Designing a minibinder for a phage head completion protein

How can a small helical protein hold on to a surface where oily, polar and charged groups lie side by side? The site on this phage head completion protein from Pseudonocardiaceae spans strands bearing arginines, histidines and a tryptophan, a proline-rich loop, and the start of the chain. A binder must cover the nonpolar parts without depriving the polar groups of hydrogen bonds.

The target sequence is: MGALDHGPETVTIYPAVTTIDPDGNTITVPDEARPVVVRGCHIQPETSTVDTILGQTAEIRYRLIVRDAPLGAWAVVVWRGRRYDVLGEPRLWPHPPRLRHITATLRAGKAL

The starting binder, 78 residues long, is: SRLTAREVRALKLRMIRQYRSDLRQNYTPFFSQDGIDEIVEAIRQALMSSGAETLEGLLAVGNKAYDERGDELLDRQQ

Computed backbone of the complex, before any changes:
């Protein structure tokens, strides 16, 4: 009954913030001053290919499943010490109402 | 502009495939594969027996079946 709220994973989210770079351009970056810890998440792989032809490293993606979180297309998610970008807009799954939740696709970013 | 009976049937089948795909990809923490199959079958029965001829009507039918069977399954897992 509480499976959605008792997932085994915890993430730290840096929500997106809009700012102006030194050249006067508007940019969107993760707000590293405002971490948000979200417990009770589920995370599962979307793609697990280790290599592609000729040794290229396959893109590693995960699906984050959570009741609610401050996820935008530009947010960064830290999970088990690794930084992930959010690909696209989070998706709302409203049915059944007792299981209303969101999902987001995470792609591994470069090491910090 | 109006959908033929053949077009409505094709839309119903496409909708059933989409419900199944969405459940299998985004609801796995909450339902077993058997539970997902049960929900999809309830949706299929509701859609195939429905007289709705619009996407909006068919979505209402499918979502209602989803809500009802999903809630039943959650109650049984209690």
């Amino acid at each position: 009954m509480g499976a959605l709220d008792h997932g085994p994973e915890t993430v730290t989210i840096y929500p997106a913030v809009t700012t102006i770079d030194p050249d006067g351009n508007t940019i969107t970056v993760p707000d590293e001053a405002r971490p948000v810890v979200v417990r009770g998440c589920h995370i599962q792989p979307e793609t697990s290919t280790v290599d592609t032809i000729l040794g290229q490293t396959a893109e590693i993606r995960y699906r984050l499943i959570v009741r609610d979180a401050p996820l935008g297309a530009w947010a960064v998610v830290v999970w088990r010490g690794r930084r992930y970008d959010v690909l696209g807009e989070p998706r709302l799954w409203p049915h059944p109402p007792r299981l209303r939740h969101i999902t987001a696709t995470l792609r591994a970013g470069k090491a910090l | 502009s109006r959908l033929t009976a053949r077009e409505v049937r094709a839309l119903k089948l496409r909708m059933i495939r989409q419900y199944r795909s969405d459940l299998r990809q985004n609801y796995t923490p909450f339902f077993s594969q058997d539970g997902i199959d049960e929900i999809v079958e309830a949706i299929r029965q509701a859609l195939m027996s429905s007289g709705a001829e619009t996407l909006e009507g068919l979505l209402a039918v499918g979502n209602k079946a989803y809500d009802e069977r999903g809630d039943e399954l959650l109650d049984r897992q209690q």

All structures and binding effects described here are computer predictions, not bench measurements. Each mutant is compared with the parent sequence, meaning the best design up to that point.

What happens when binder Asp67 to Leu is combined with Asp75 to Gln? Both sit in helix 3. Asp67 hydrogen-bonds to target His95 and touches Pro97, while Asp75 forms a salt bridge with target Arg98.

Prediction: The pair is predicted to weaken binding greatly, and the binder can no longer be placed reliably. Leucine cannot make the hydrogen bond and glutamine lacks the charge, but this mutant cannot show which loss matters.

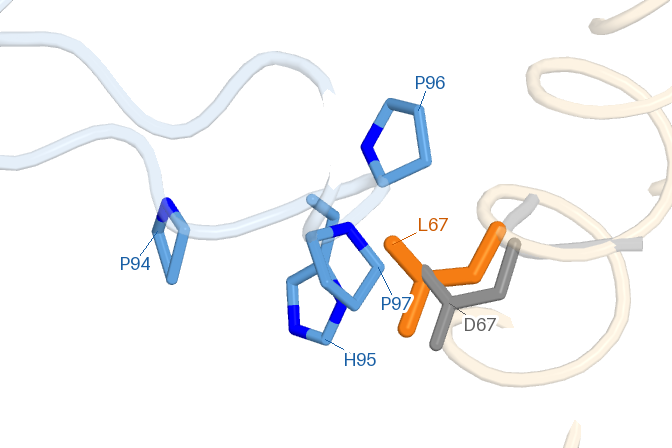
Asp67 to Leu, overlaid on the parent's pose near target His95, Pro96 and Pro97, with the old side chain gray, the new one orange and target residues blue. Throughout, dashed lines are the polar contacts of just the one model drawn; the description keeps to bonds found in a majority of the models.

How does binder Asn26 to Arg fare? This helix 1 asparagine hydrogen-bonds to target Arg63, lies against Trp93 and Thr103, and bonds through its backbone to His101.

Prediction: The mutant is a far poorer predicted binder, with no dependable binding position. A long, positive side chain probably crowds this spot and repels the target's Arg63.

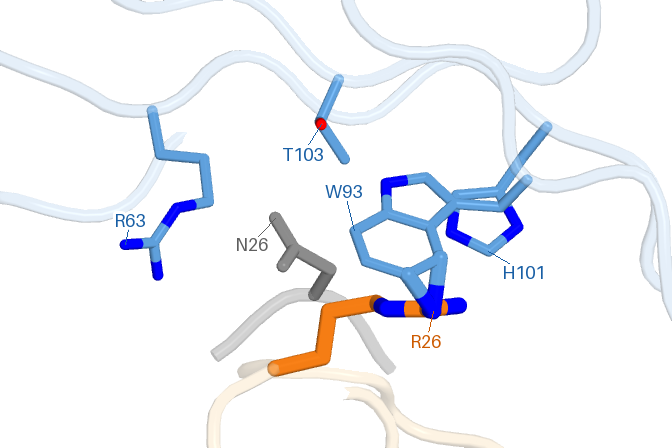
Asn26 to Arg, with target Arg63, Trp93, His101 and Thr103.

What about binder Asp67 to Met on its own? The aspartate touches target His95 and Pro97 and hydrogen-bonds to the histidine.

Prediction: The predicted effect is strongly negative, and the arrangement of the complex becomes uncertain. Both nonpolar replacements tried here accompany large losses, suggesting that His95 needs a short polar partner at this position.

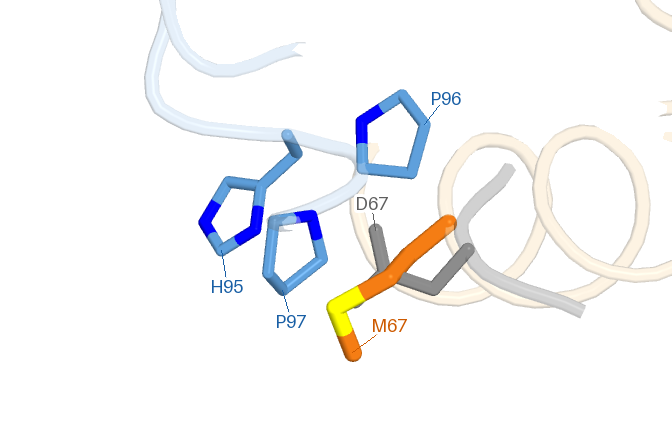
Asp67 to Met beside target His95, Pro96 and Pro97.

What follows from binder Gln25 to Leu together with Phe31 to Tyr? Gln25, in helix 1, bonds through its backbone to target Arg63. Phe31, in the loop after that helix, rests on target Leu99.

Prediction: This mutant is predicted to bind better and becomes the parent sequence. Leu25 keeps the backbone bond, and Tyr31 still meets Leu99. The contacts are essentially unchanged, so they neither explain the gain nor assign it to one change.

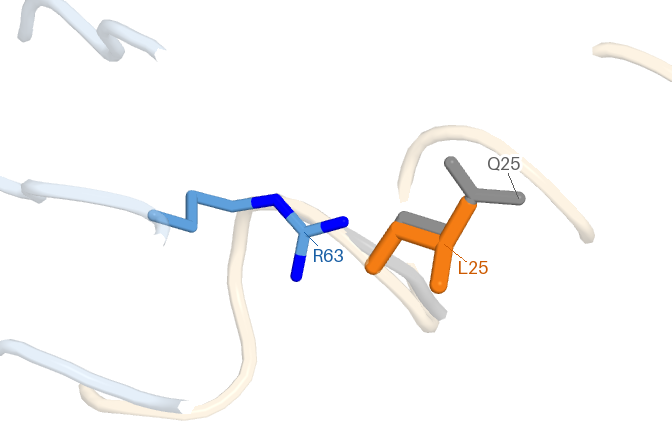
Gln25 to Leu next to target Arg63.

In helix 3, what is the effect of binder Asn63 to Asp plus Leu74 to Phe? Asn63 touches target His95, and Leu74 contacts target Met1, Arg98 and Leu99.

Prediction: Together they are predicted to weaken binding sharply, leaving no trustworthy model of the complex. The new charge near His95, the bulky ring at position 74, or both could be responsible.

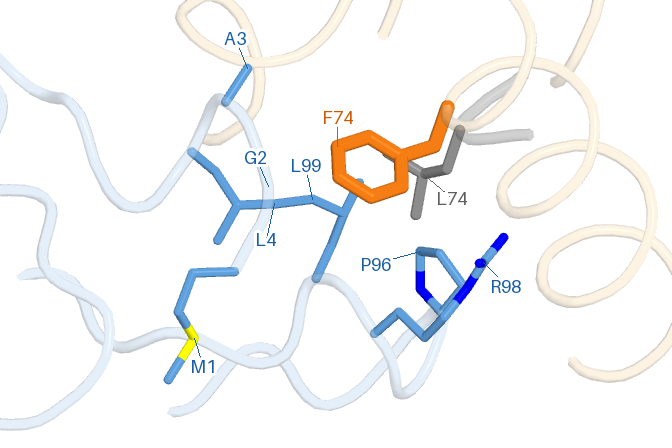
Leu74 to Phe among target residues including Met1, Leu4, Arg98 and Leu99.

How does binder Leu74 to Met compare, as a single change? The leucine touches both the target's Met1 and its loop residues Arg98 and Leu99.

Prediction: The mutant is predicted to bind worse. Methionine retains Arg98 and Leu99 but loses Met1. Its flexible, unbranched chain may fill the space less snugly than leucine does.

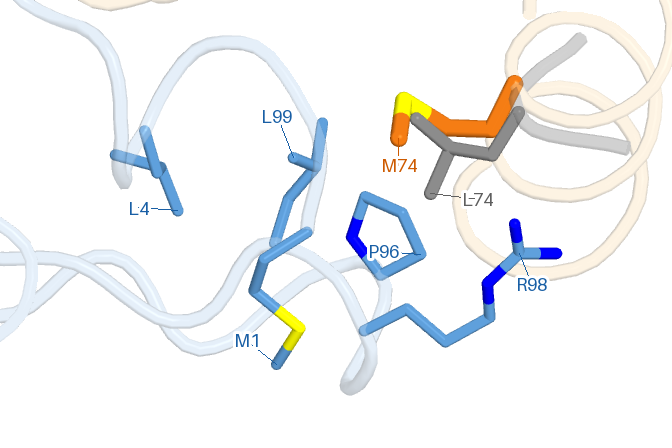
Leu74 to Met, with target Met1, Leu4, Pro96, Arg98 and Leu99.

What does binder Tyr27 to Lys do? This loop tyrosine nestles against target Trp93, His95 and His101 and hydrogen-bonds to the backbone of His95.

Prediction: The predicted effect is large and negative, and the binder finds no convincing position. Lysine probably cannot replace a flat ring among these aromatic side chains, and it brings positive charge to an arginine-rich surface.

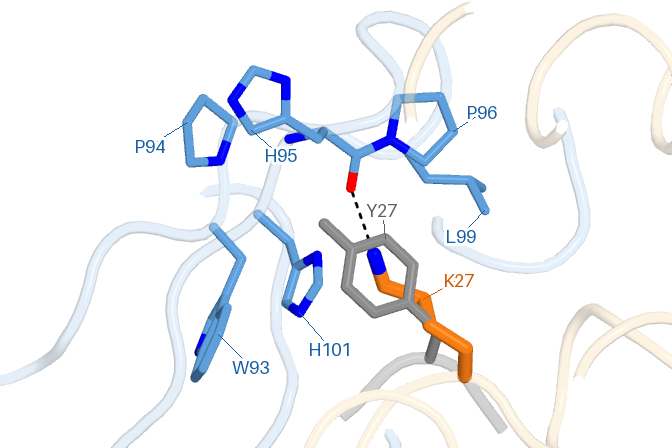
Tyr27 to Lys near target Trp93, His95, Leu99 and His101.

What results from binder Tyr31 to Leu? The tyrosine's one steady partner is target Leu99.

Prediction: This is a much poorer predicted binder. Leu31 still touches Leu99, but neighboring contacts shift. Binder Tyr27 gains Leu99, Phe30 trades Leu99 for target His42, and Thr28 loses its hydrogen bond to target Gln44. An aromatic ring at position 31, whether phenylalanine or tyrosine, may help hold the whole binder loop in place.

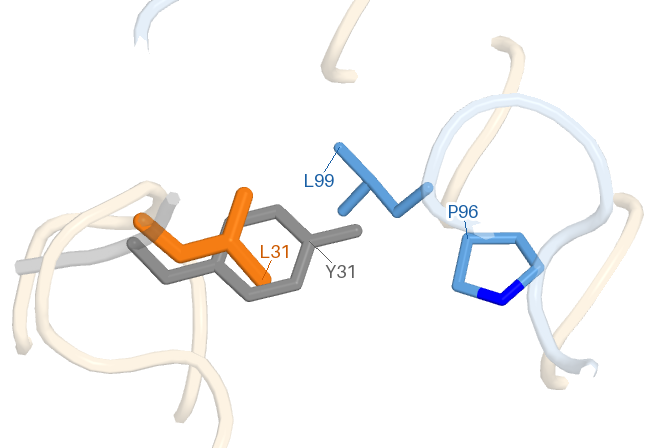
Tyr31 to Leu beside target Pro96 and Leu99.

Back in helix 3, how does binder Leu74 to Val perform? Again the leucine starts in contact with target Met1, Arg98 and Leu99.

Prediction: The mutant is far inferior by the score. Like methionine, valine keeps Arg98 and Leu99 and loses Met1. It is also shorter and less suited to a helix, which may account for the larger drop. Nonpolar character alone seems insufficient here.

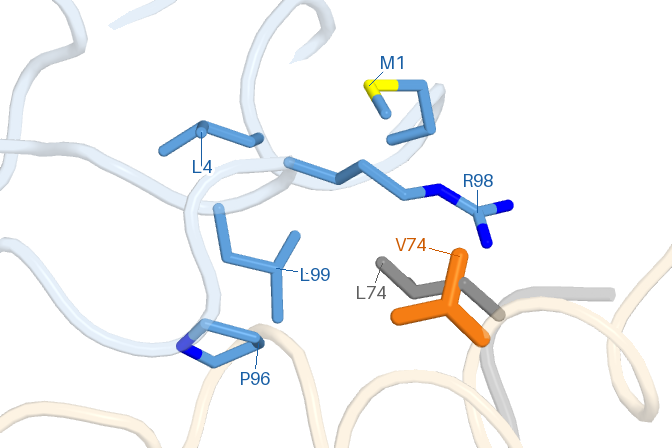
Leu74 to Val, with target Met1, Leu4, Pro96, Arg98 and Leu99.

What comes of binder Thr28 to Asn? This loop threonine hydrogen-bonds to target Gln44.

Prediction: The change is predicted to strengthen binding and is carried forward. Asn28 bonds to the same glutamine. Its amide may offer better geometry or suit the loop's shape, although the contacts alone do not reveal why it gains.

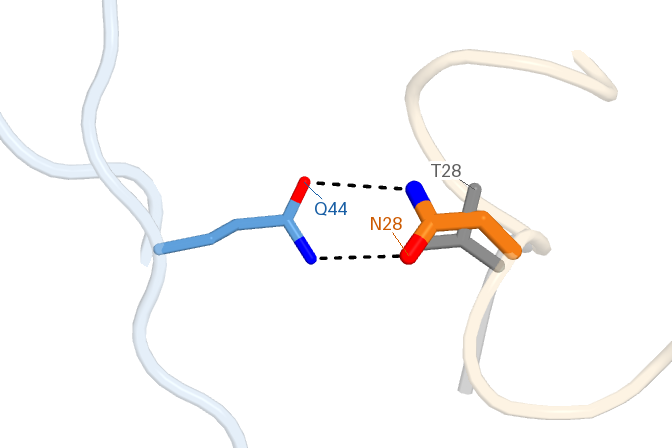
Thr28 to Asn next to target Gln44.

What is the effect of binder Tyr66 to Leu? From helix 3, the tyrosine leans against target His95 and Pro96.

Prediction: The predicted effect is positive, so Leu66 joins the parent sequence. It keeps both contacts, and the neighboring binder Asp67 now touches Pro96. The smaller side chain may let the helix settle more closely against the target loop.

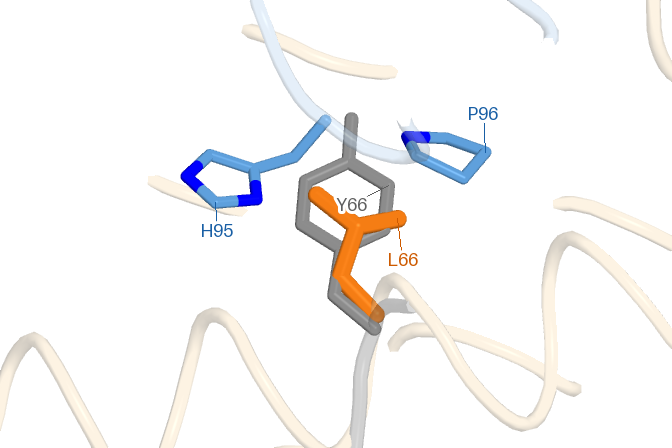
Tyr66 to Leu beside target His95 and Pro96.

What if binder position 25 is reverted, Leu25 to Gln? The leucine now lies along target Arg63 as well as bonding to it through the backbone.

Prediction: Predicted binding is about the same, and the parent sequence keeps Leu25. Glutamine preserves the backbone bond without the extra contact, so the side chain seems to matter little. This hints that Tyr31 supplied the earlier paired gain, though the binder has since changed elsewhere.

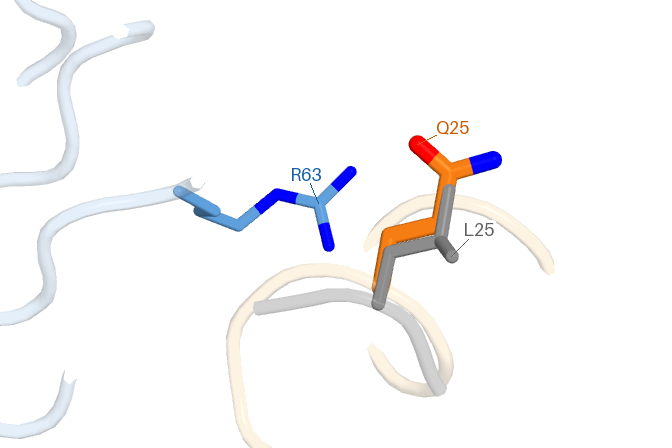
Leu25 to Gln next to target Arg63.

How does binder Thr4 to Ser turn out? This residue, in a loop near the start of the binder, has no lasting contact with the target.

Prediction: The predicted effect is neutral, and the change is not kept. Serine makes no steady contact either, as one might expect of a similar side chain away from the interface.

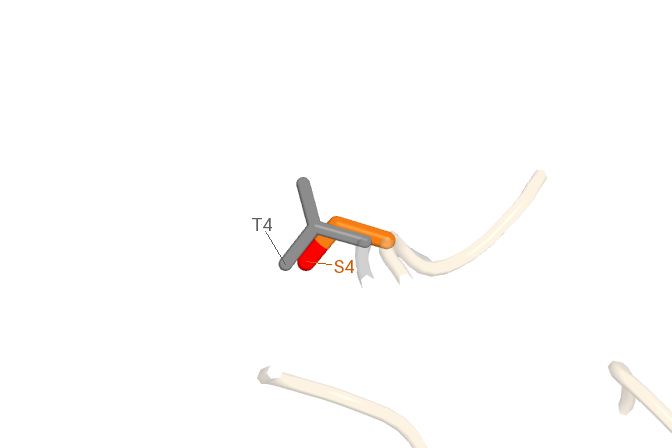
Thr4 to Ser, with no target residue near enough to be drawn.

What happens with binder Asp75 to Asn? The aspartate forms the salt bridge from helix 3 to target Arg98.

Prediction: The mutant is predicted to bind about equally well, and Asp75 stays. Asparagine hydrogen-bonds to Arg98, so a full charge appears unnecessary. That points toward position 67 as the main trouble in the first mutant, although glutamine at 75 was never tried alone.

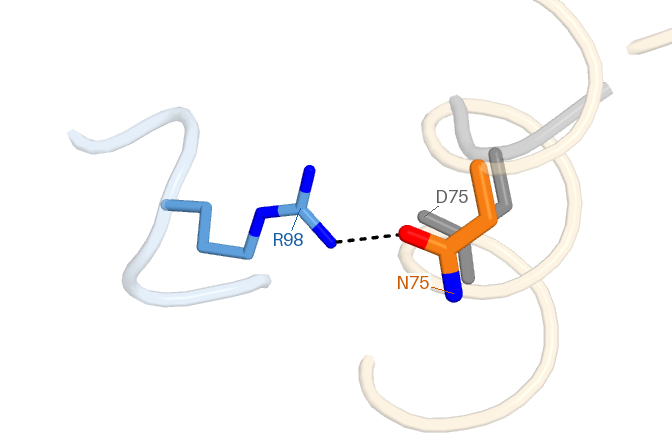
Asp75 to Asn beside target Arg98.

What does binder Phe30 to Gln do together with Gly35 to Glu? Phe30, in the loop, contacts target Leu4, Ile65, Leu99 and His101. Gly35, in helix 2, has no steady target partner.

Prediction: The double mutant is a better predicted binder and becomes the parent sequence. Gln30 gives up Ile65 and His101, but touches Gly2, Leu4 and Leu99 and hydrogen-bonds to the backbone of Ala3 and Leu4. Binder Pro29 also gains contact with target Leu4. Glu35 stays clear of the target, yet may steady its helix better than glycine. Either change could contribute, since neither was tried separately.

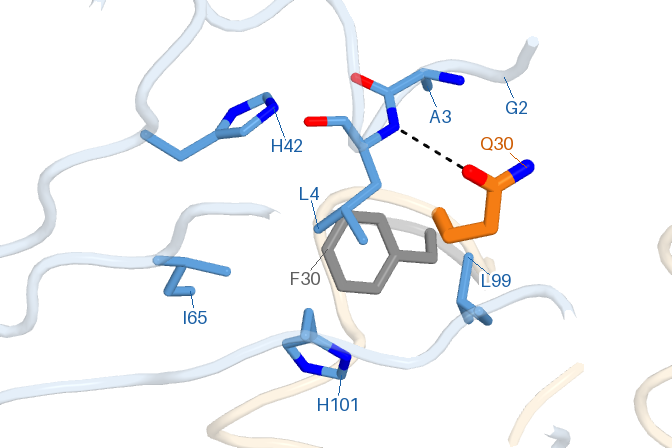
Phe30 to Gln among target residues including Gly2, Ala3, Leu4, Ile65 and Leu99.

How does binder Leu66 to Gly fare? The leucine sits against target His95 and Pro96.

Prediction: The change is predicted to weaken binding severely, and no reliable docking arrangement emerges. Glycine leaves nothing to cover those residues and may loosen helix 3. Leucine's advantage over tyrosine therefore seems to reflect fit, not simply smaller size.

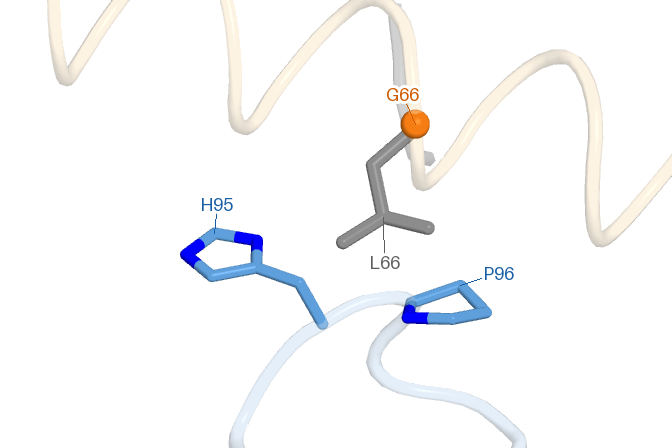
Leu66 to Gly, overlaid on the parent's pose beside target His95 and Pro96.

The best design overall carries Gln25 to Leu, Thr28 to Asn, Phe30 to Gln, Phe31 to Tyr, Gly35 to Glu and Tyr66 to Leu. It is predicted to bind far better than the starting binder, with a confidently modelled interface.

Its sequence is: SRLTAREVRALKLRMIRQYRSDLRLNYNPQYSQDEIDEIVEAIRQALMSSGAETLEGLLAVGNKALDERGDELLDRQQ

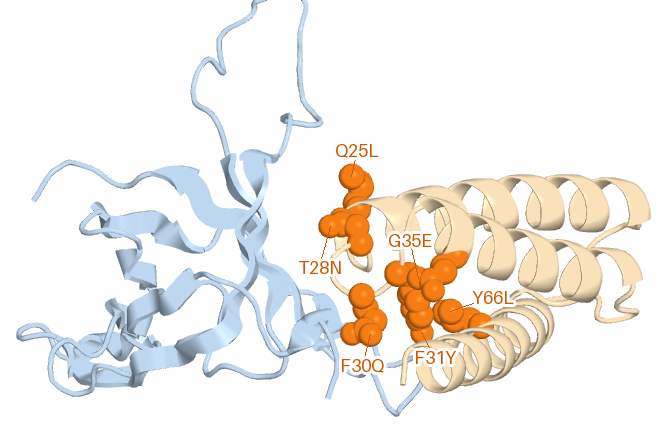
The whole final complex, with the target pale blue, the binder pale orange and side chains that differ from the start as orange spheres.

What does this target want from a binder? Along its strands, the predictions favor a compact polar Asn26 near target Trp93 and Thr103, an aromatic Tyr27 against Trp93 and His101, and Asn28 bonding to Gln44. Binder Asp22 and Pro29, never varied, add a salt bridge to Arg91 and contacts with His42 and Ile65. Gln30 can bond to the backbone at the target's start, though it was favored only in company with Glu35. Position 31 does best with an aromatic ring against target Leu99.

Along the target's proline-rich loop, the predictions favor leucines at binder positions 66 and 74, with Asp67 and Asn63 hydrogen-bonding to His95. Position 75 accepts aspartate or asparagine opposite Arg98, and position 25, which bonds through its backbone, accepts leucine or glutamine. The predictions argue against long positive side chains at 26 or 27, nonpolar ones at 67, leucine at 31, glycine at 66, and methionine or valine at 74.